# Mutating an antibody Fv against dihydroneopterin aldolase

Target, Hyphomicrobiaceae dihydroneopterin aldolase (residues unprefixed): MATTYSLQNILAHDASDARQRPYDRVLVRDLVLPAHIGIWSEEKGIEQRVRFTVELSVLPGAHRPGDLSSVVSYDFIIDGIREAVAAGHVLLTETLAERVAEHCLSHRRAMEVRVVVEKLDRVPGASLGCEIIRFRPHQP

Starting Fv (heavy H:, light L:, each numbered sequentially): VH: QVQLQESGPGLVKPSETLSLTCAVSGYSISSGYYWGWIRQPPGKGLEWIGSIYYTGSTSYNPSLKSRVTISVDTSKNQFSLKLSSVTAADTAVYYCAGSLRPADGFDNWGQGTLVTVSS VL: QSVLTQPPSVSAAPGQKVTISCSGSSSLMENYAVSWYQQLPGTAPKKLIYDFENRPSGIPDRFSGSKSGTSATLGITGLQTGDEADYYCGTYVGFFRDVFGGGTKLEIK

The two are predicted to dock like this:
């Protein structure tokens, strides 16, 4: 309560609250990659199929019709997912989700990201994982 | 106010492991922030070594990553650097730093500690 | 080859103005934010500018930043002898990595 209230007071001294601006969303849905993941000994040294879904909310770029530099590319998201997976064995789906969210929010126009990470091979007939939602922190 | 302070040996022998600790005060290291190590050889520029997110995720400079380990001790509110197999080229002032948002750079810096690699 | 390129030095007299450039790839400059740091002799770096043009609280408005094409620019007006320092640009270049430019020494004559 108090921390949230204090952050809102700090933002009142800066530019407008970005959470109230219109956003565009950049989407990557159902990207399946092999990844080294899991806490169990039988999971070490093997790859499992992991499914990623990312919804990245961004402020629109400078408005120039037809200028690709004014949009956030879904390749930015996909490249971040591949790098997060390539960084080595991960114990929890939450860890991969946080890495992907951190990367996505590193874009200068990024405001909010939803990340879903699911293991597809652990339990036949089930997808197991987590969903996180993260926001750009405001500078004091 | 977030404050950071480096500690560790100022002299390390070649081939051994350089080990430094950064004590964080005024903020719980597990609550947020991106925590980094940066070094500066005498008379030269800044070189990012690596960072650890409050979530435990690490990221290392590719030129150093085979020799670098960064870890956190939440019970002591500290994060640490280990750099293995050091040579004279690793002589530098070592800074720890913290950032609220990685994209916006490092907000808080320690005062730095000189580590000399010499026989 | 540096990801971010800065001139090695600049100089000016007290009261004048200078600019310091920081060049990178177009992809870097479009996707990631550039910050500027001041390092006074014998001290740790201090952030002056973030996201190309924003000043943290406590930084005087005679320090400014801008972006043009593939370059970020730090401007300093009303130069004081206490501004003599090394200035670095830095950025988070994605893929969980940070980089710094080579630094620019500002001499006040």
């Amino acid at each position: 309560m108090a921390t949230t209230y204090s952050l809102q007071n700090i933002l009142a001294h800066d530019a407008s609250d970005a959470r109230q601006r219109p956003y565009d969303r950049v989407l990557v849905r159902d990207l399946v990659l092999p990844a080294h993941i899991g806490i169990w000994s039988e999971e070490k040294g093997i790859e499992q199929r992991v499914r990623f879904t990312v919804e990245l909310s961004v402020l629109p770029g400078a408005h120039r019709p037809g200028d690709l530099s004014s949009v956030v590319s879904y390749d930015f998201i996909i490249d971040g997912i591949r790098e997060a997976v390539a960084a080595g064995h991960v114990l929890l789906t939450e860890t991969l989700a946080e890495r992907v969210a951190e990367h996505c929010l590193s874009h200068r126009r990024a405001m909010e990201v939803r990340v879903v990470v699911e293991k597809l091979d652990r339990v036949p007939g089930a997808s197991l994982g987590c969903e996180i939602i993260r926001f750009r922190p405001h500078q004091p | 106010q977030v404050q950071l302070q480096e500690s560790g040996p100022g002299l390390v022998k070649p081939s051994e492991t350089l080990s430094l600790t950064c004590a964080v005060s005024g903020y719980s290291i597990s609550s947020g922030y991106y925590w980094g190590w940066i070094r500066q050889p005498p008379g030269k520029g800044l070189e990012w070594i690596g960072s650890i997110y409050y979530t435990g995720s690490t990221s290392y400079n590719p030129s150093l990553k085979s020799r670098v380990t960064i870890s956190v001790d939440t019970s002591k509110n500290q994060f640490s650097l280990k750099l293995s197999s050091v040579t004279a080229a690793d002589t530098a002032v070592y800074y720890c730093a913290g950032s609220l948002r990685p994209a916006d750079g490092f907000d808080n810096w320690g005062q730095g500690t000189l580590v000399t690699v010499s026989s | 080859q540096s990801v971010l390129t800065q001139p090695p030095s600049v100089s000016a007299a007290p009261g004048q103005k200078v600019t310091i450039s920081c060049s990178g790839s177009s992809s870097l400059m479009e996707n990631y934010a550039v910050s500027w740091y001041q390092q006074l002799p014998g001290t740790a770096p201090k952030k002056l500018i973030y996201d190309f043009e924003n000043r943290p609280s406590g930084i005087p408005d005679r320090f400014s930043g801008s972006k043009s094409g593939t370059s970020a620019t730090l401007g300093i007006t009303g130069l004081q002898t206490g501004d003599e320092a090394d200035y670095y640009c830095g950025t988070y270049v994605g893929f969980f990595r940070d980089v710094f430019g080579g630094g620019t020494k500002l001499e006040i004559k």

All structures and binding outcomes here are computed predictions, not measurements.

## L:Y32→H, L:F52→E

Problem: L:Y32 in CDR-L1 rests on F76, and L:F52 in CDR-L2 on R108. How do polar replacements fare?

Solution: The predicted loss is large, with no reliable pose. Both rings may supply packing that polar groups cannot replace.

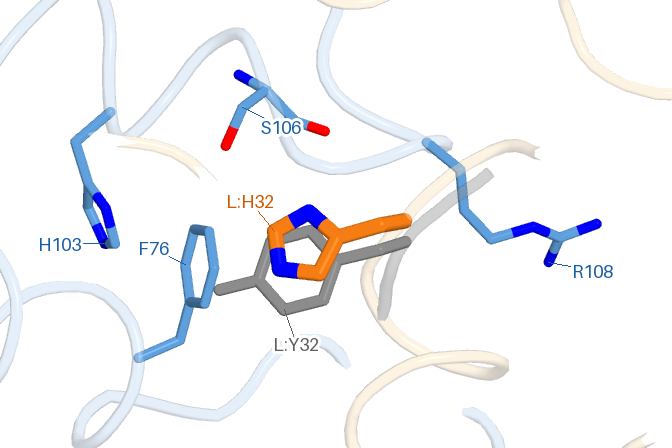
L:Y32→H near F76, with old side chains gray, new ones orange and target residues blue. In every panel, a dashed line is a polar contact in that particular model; the discussion ignores those that don't recur across predictions.

## H:Y53→H, L:M29→K, L:Y32→I

Problem: H:Y53 in CDR-H2 meets E102, L:M29 grazes R108, and L:Y32 meets F76. What do these mutations do?

Solution: The mutant is far inferior by the score and cannot be confidently placed. Isoleucine lacks a ring for F76, and lysine may repel R108.

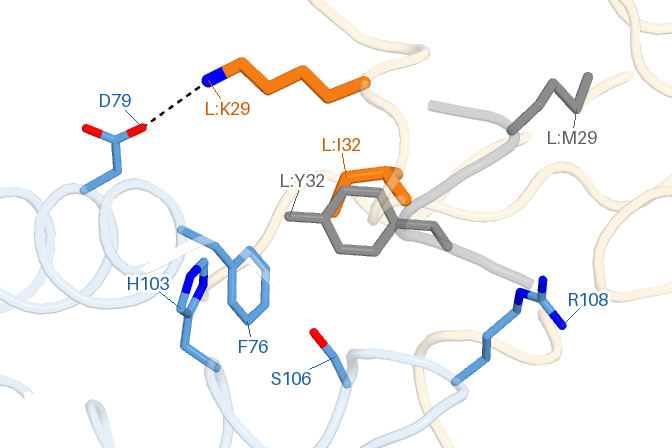
L:Y32→I and L:M29→K, with F76 and R108.

## H:Y53→E, L:Y32→R, L:F95→N

Problem: These aromatics contact E102, F76 and, for L:F95 in CDR-L3, D79 and E83. Can polar residues serve?

Solution: Predicted affinity is much lower, and the pose is uncertain. Three rings disappear together, and glutamate probably faces repulsion from E102.

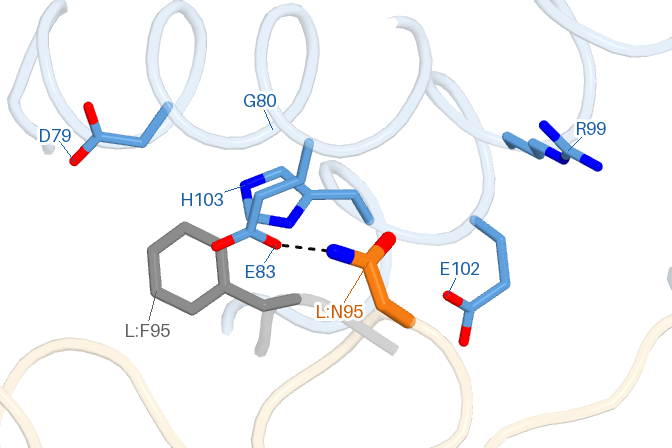
L:F95→N near D79 and E83.

## H:R101→Q, L:N31→Y, L:R97→N

Problem: H:R101 in CDR-H3 hydrogen-bonds to the L105 and H107 backbones and lies against P137 and the like-charged R136. L:N31 bonds to H107 and the R108 backbone; L:R97 has no lasting contact. What changes?

Solution: The set is predicted to be neutral and is not kept. H:Q101 and L:Y31 lose the bonds to L105 and H107, but the tyrosine reaches S73 and F76, and H:D104 forms a salt bridge with R136. These changes may cancel.

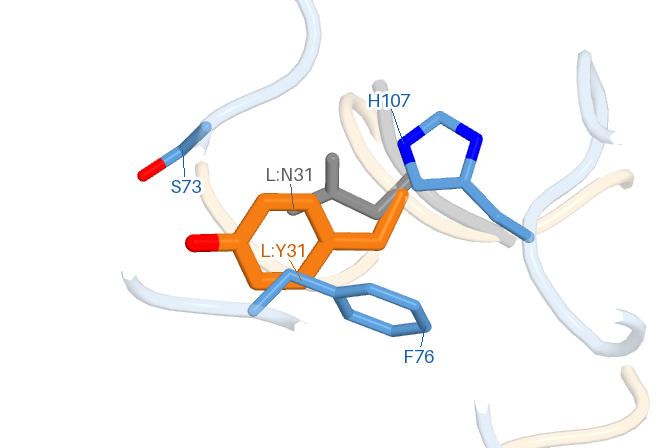
L:N31→Y with S73, F76 and H107.

## L:Y50→W, L:D51→E, L:F95→W

Problem: Framework L:Y50 touches Q139, L:D51 forms a salt bridge with R108, and L:F95 meets D79 and E83. What if all three grow?

Solution: A large predicted loss follows, without a dependable pose. Tryptophans may crowd the interface, or the longer acid may misalign the bridge.

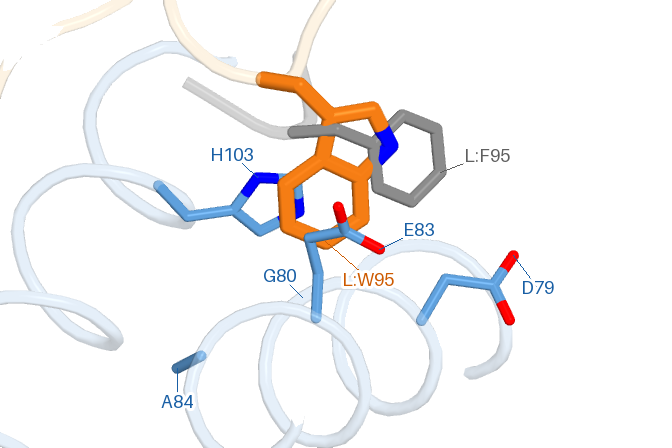
L:F95→W near D79 and E83.

## L:A33→M, L:F95→I

Problem: L:A33 brushes R108, while L:F95 lies on D79 and E83. How does this hydrophobic pair compare?

Solution: It is predicted to be strongly deleterious, leaving placement uncertain. Methionine may not fit beside R108, though neither mutation is isolated.

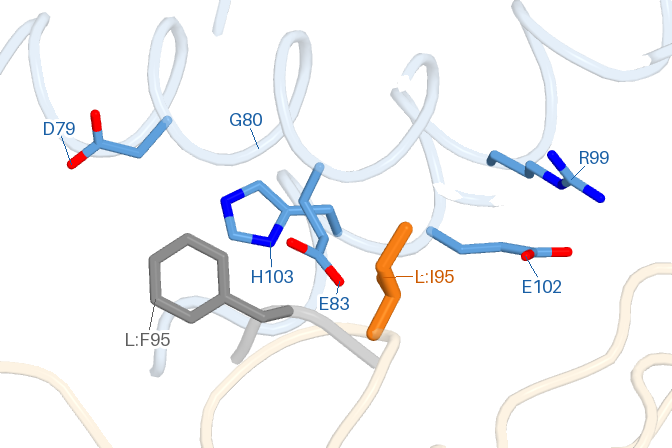
L:F95→I near D79 and E83, overlaid on the working design's pose.

## H:L100→S, L:Y92→W, L:F96→Y

Problem: H:L100 contacts P137, L:Y92 contacts S106, and L:F96 sits against E83, R99 and H103. What is the effect?

Solution: Predicted affinity falls sharply, and no convincing pose emerges. Serine offers P137 little hydrophobic surface, and the larger rings may crowd the target's helices.

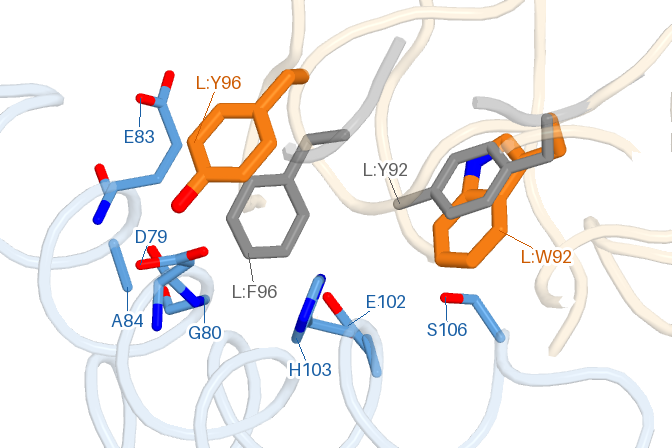
L:F96→Y and L:Y92→W near E83, H103 and S106, overlaid on the working design's pose.

## H:T55→H, L:Y32→T

Problem: H:T55 hydrogen-bonds to E102, and L:Y32 covers F76. What happens when one grows and the other shrinks?

Solution: By the score, the mutant is far inferior, with no trustworthy pose. Every L:Y32 replacement so far accompanies a large loss, suggesting that its ring matters, although none comes alone.

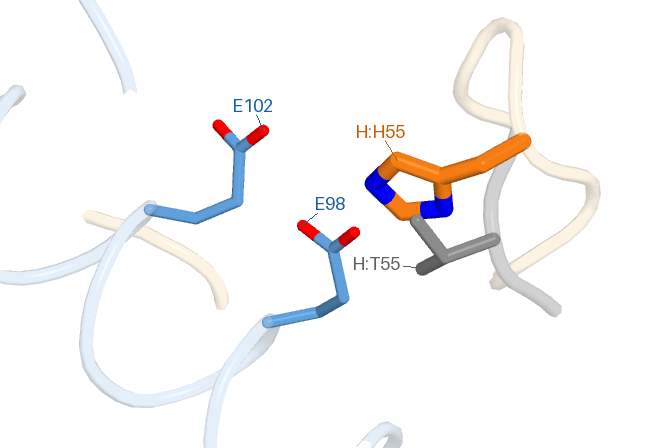
H:T55→H with E98 and E102.

## H:R101→S, L:E30→D

Problem: H:R101 bonds to the target backbone beside R136, and L:E30 touches S69. What does shortening both do?

Solution: The pair is predicted to be beneficial and becomes the working design. H:S101 only grazes R136, L:D30 keeps S69, and H:Y33 reaches P137. Relieved repulsion may contribute, but the earlier glutamine mutant also removes that charge, without a net gain.

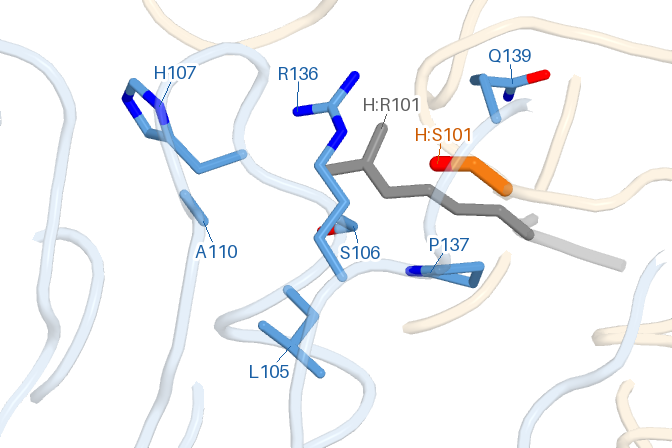
H:R101→S near L105, H107, R136 and P137.

## H:T55→S, H:S101→K, L:Y92→D

Problem: H:T55 touches E98 and bonds to E102, H:S101 skims R136, and L:Y92 rests on S106. How does this mutant compare?

Solution: Predicted affinity is about the same, so the working design stays. H:S55 preserves both contacts, while L:D92 nearly leaves S106. H:K101 gains a hydrogen bond to Q139 as H:D104 loses one, perhaps an even trade.

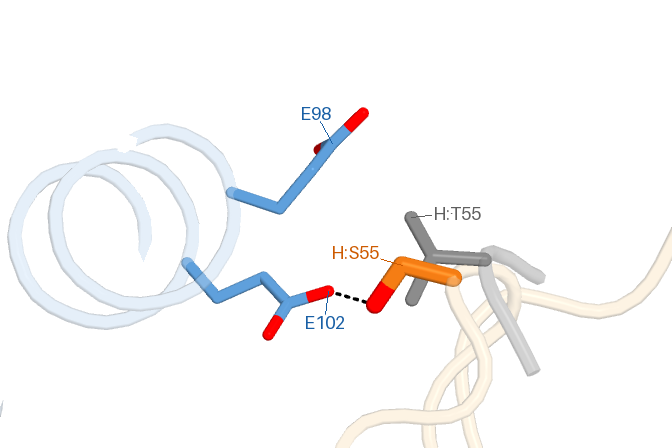
H:T55→S with E98 and E102.

## H:S99→A, L:N54→K, L:Y92→P

Problem: Of these residues, only L:Y92 steadily touches the target, at S106. What follows from replacing them?

Solution: A predicted gain makes this the working design. L:P92 hardly reaches S106 and the other two remain out of contact, but H:P102 now meets L105 and P137. The benefit may come indirectly from loop shape.

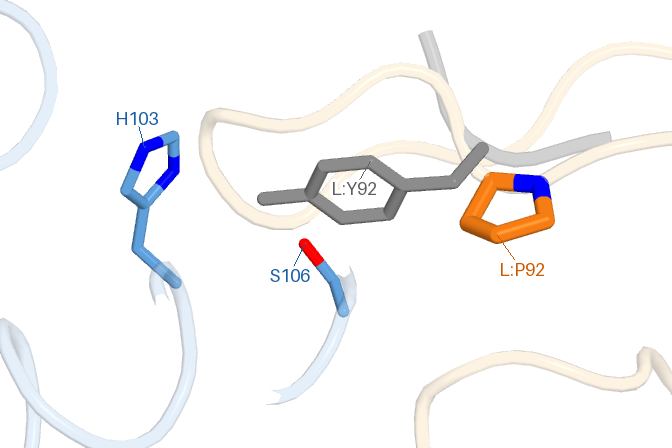
L:Y92→P near H103 and S106.

## H:A103→E, L:G94→Y

Problem: H:A103 sits against S106, and L:G94 brushes H103. How do larger side chains fare?

Solution: They are predicted to be severely deleterious, with no reliable pose. Glutamate may bury a charge, or CDR-L3 may need glycine's small size and flexibility.

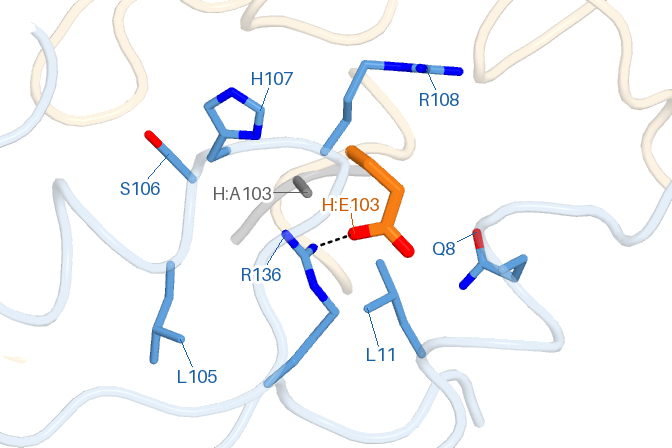
H:A103→E near S106 and R136.

## L:V93→G, L:F95→V, L:D98→T

Problem: L:F95 contacts D79 and E83, while L:V93 and L:D98 make no persistent contact. What does this CDR-L3 combination do?

Solution: It is superior by the score and becomes the working design. L:V95 keeps both contacts and adds H103, and H:S57 bonds to R99 and E102, although H:P102 loses its packing. A ring thus seems unnecessary at L:95, so the earlier losses may owe much to accompanying mutations.

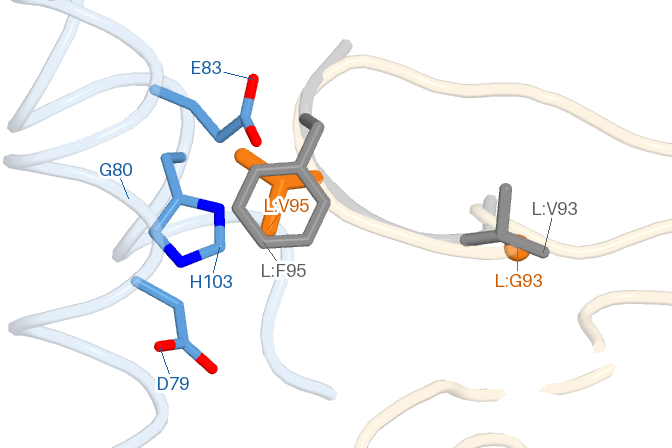
L:F95→V and L:V93→G near D79, E83 and H103.

## H:A103→V, L:Y50→K

Problem: H:A103 meets S106, and L:Y50 lies on Q139. What do valine and lysine change?

Solution: The predicted effect is neutral, and neither is kept. H:V103 adds contact with R136, but L:K50 scarcely reaches Q139 and H:D104 loses a salt bridge to R136. The added packing may just offset the losses.

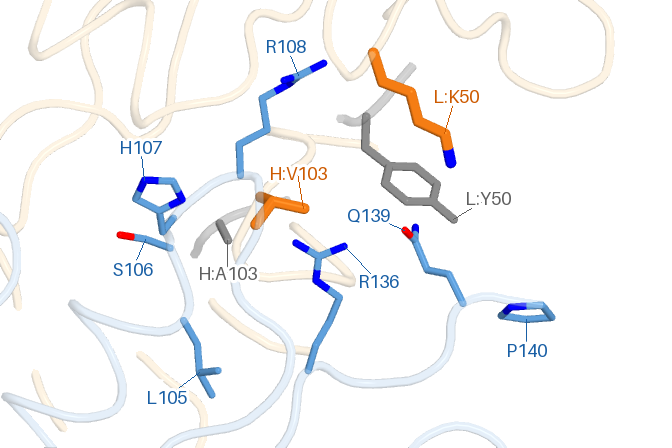
H:A103→V and L:Y50→K with S106, R136 and Q139.

## H:Y53→F, H:P102→H

Problem: H:Y53 rests on E102, while H:P102 now lacks steady contact. What is the result?

Solution: Predicted affinity is higher, and both mutations are kept. H:F53 stays on E102 and H:H102 grazes S106; L:F96 gains contact with E102 as H:T55 loses its bond there. The tyrosine hydroxyl looks dispensable, but these contacts do not clearly explain the gain.

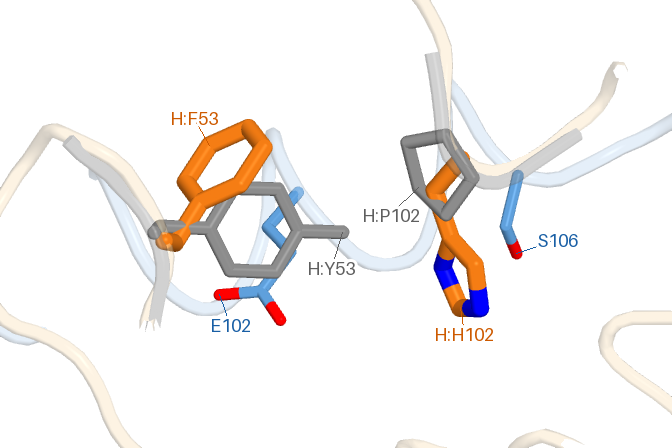
H:Y53→F and H:P102→H with E102 and S106.

## What the predictions favor

The last mutant is the best overall, far superior to the start by the score, with a confidently modelled interface.

Final design: VH: QVQLQESGPGLVKPSETLSLTCAVSGYSISSGYYWGWIRQPPGKGLEWIGSIFYTGSTSYNPSLKSRVTISVDTSKNQFSLKLSSVTAADTAVYYCAGALSHADGFDNWGQGTLVTVSS VL: QSVLTQPPSVSAAPGQKVTISCSGSSSLMDNYAVSWYQQLPGTAPKKLIYDFEKRPSGIPDRFSGSKSGTSATLGITGLQTGDEADYYCGTPGGVFRTVFGGGTKLEIK

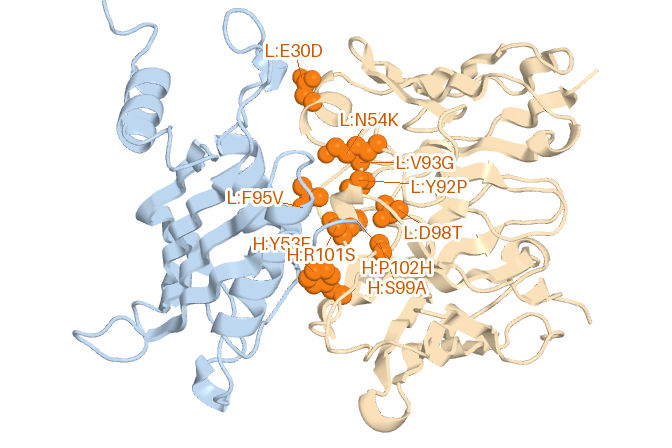
The final complex, with the target pale blue, the binder pale orange and changed side chains as orange spheres.

On the target's helices, the predictions favor aromatic packing: L:Y32 on F76, H:F53 on E102, and L:F96 across E83, A84, R99, E102 and H103. Valine suffices at L:95, and small hydroxyl side chains at H:S57 and H:S59 hydrogen-bond to R99.

The target's arginines suit acidic partners, L:D51 for R108 and H:D104 for R136. Nearby, L:N31 bonds to H107, L:F52 covers R108, and hydrophobic H:L100 meets P137 alongside small H:S101.

The predictions argue against removing the L:Y32 ring, adding charge at H:A103, or adding bulk at L:A33, L:G94 or L:F95. Each caution is an inference, since every mutant combines several mutations.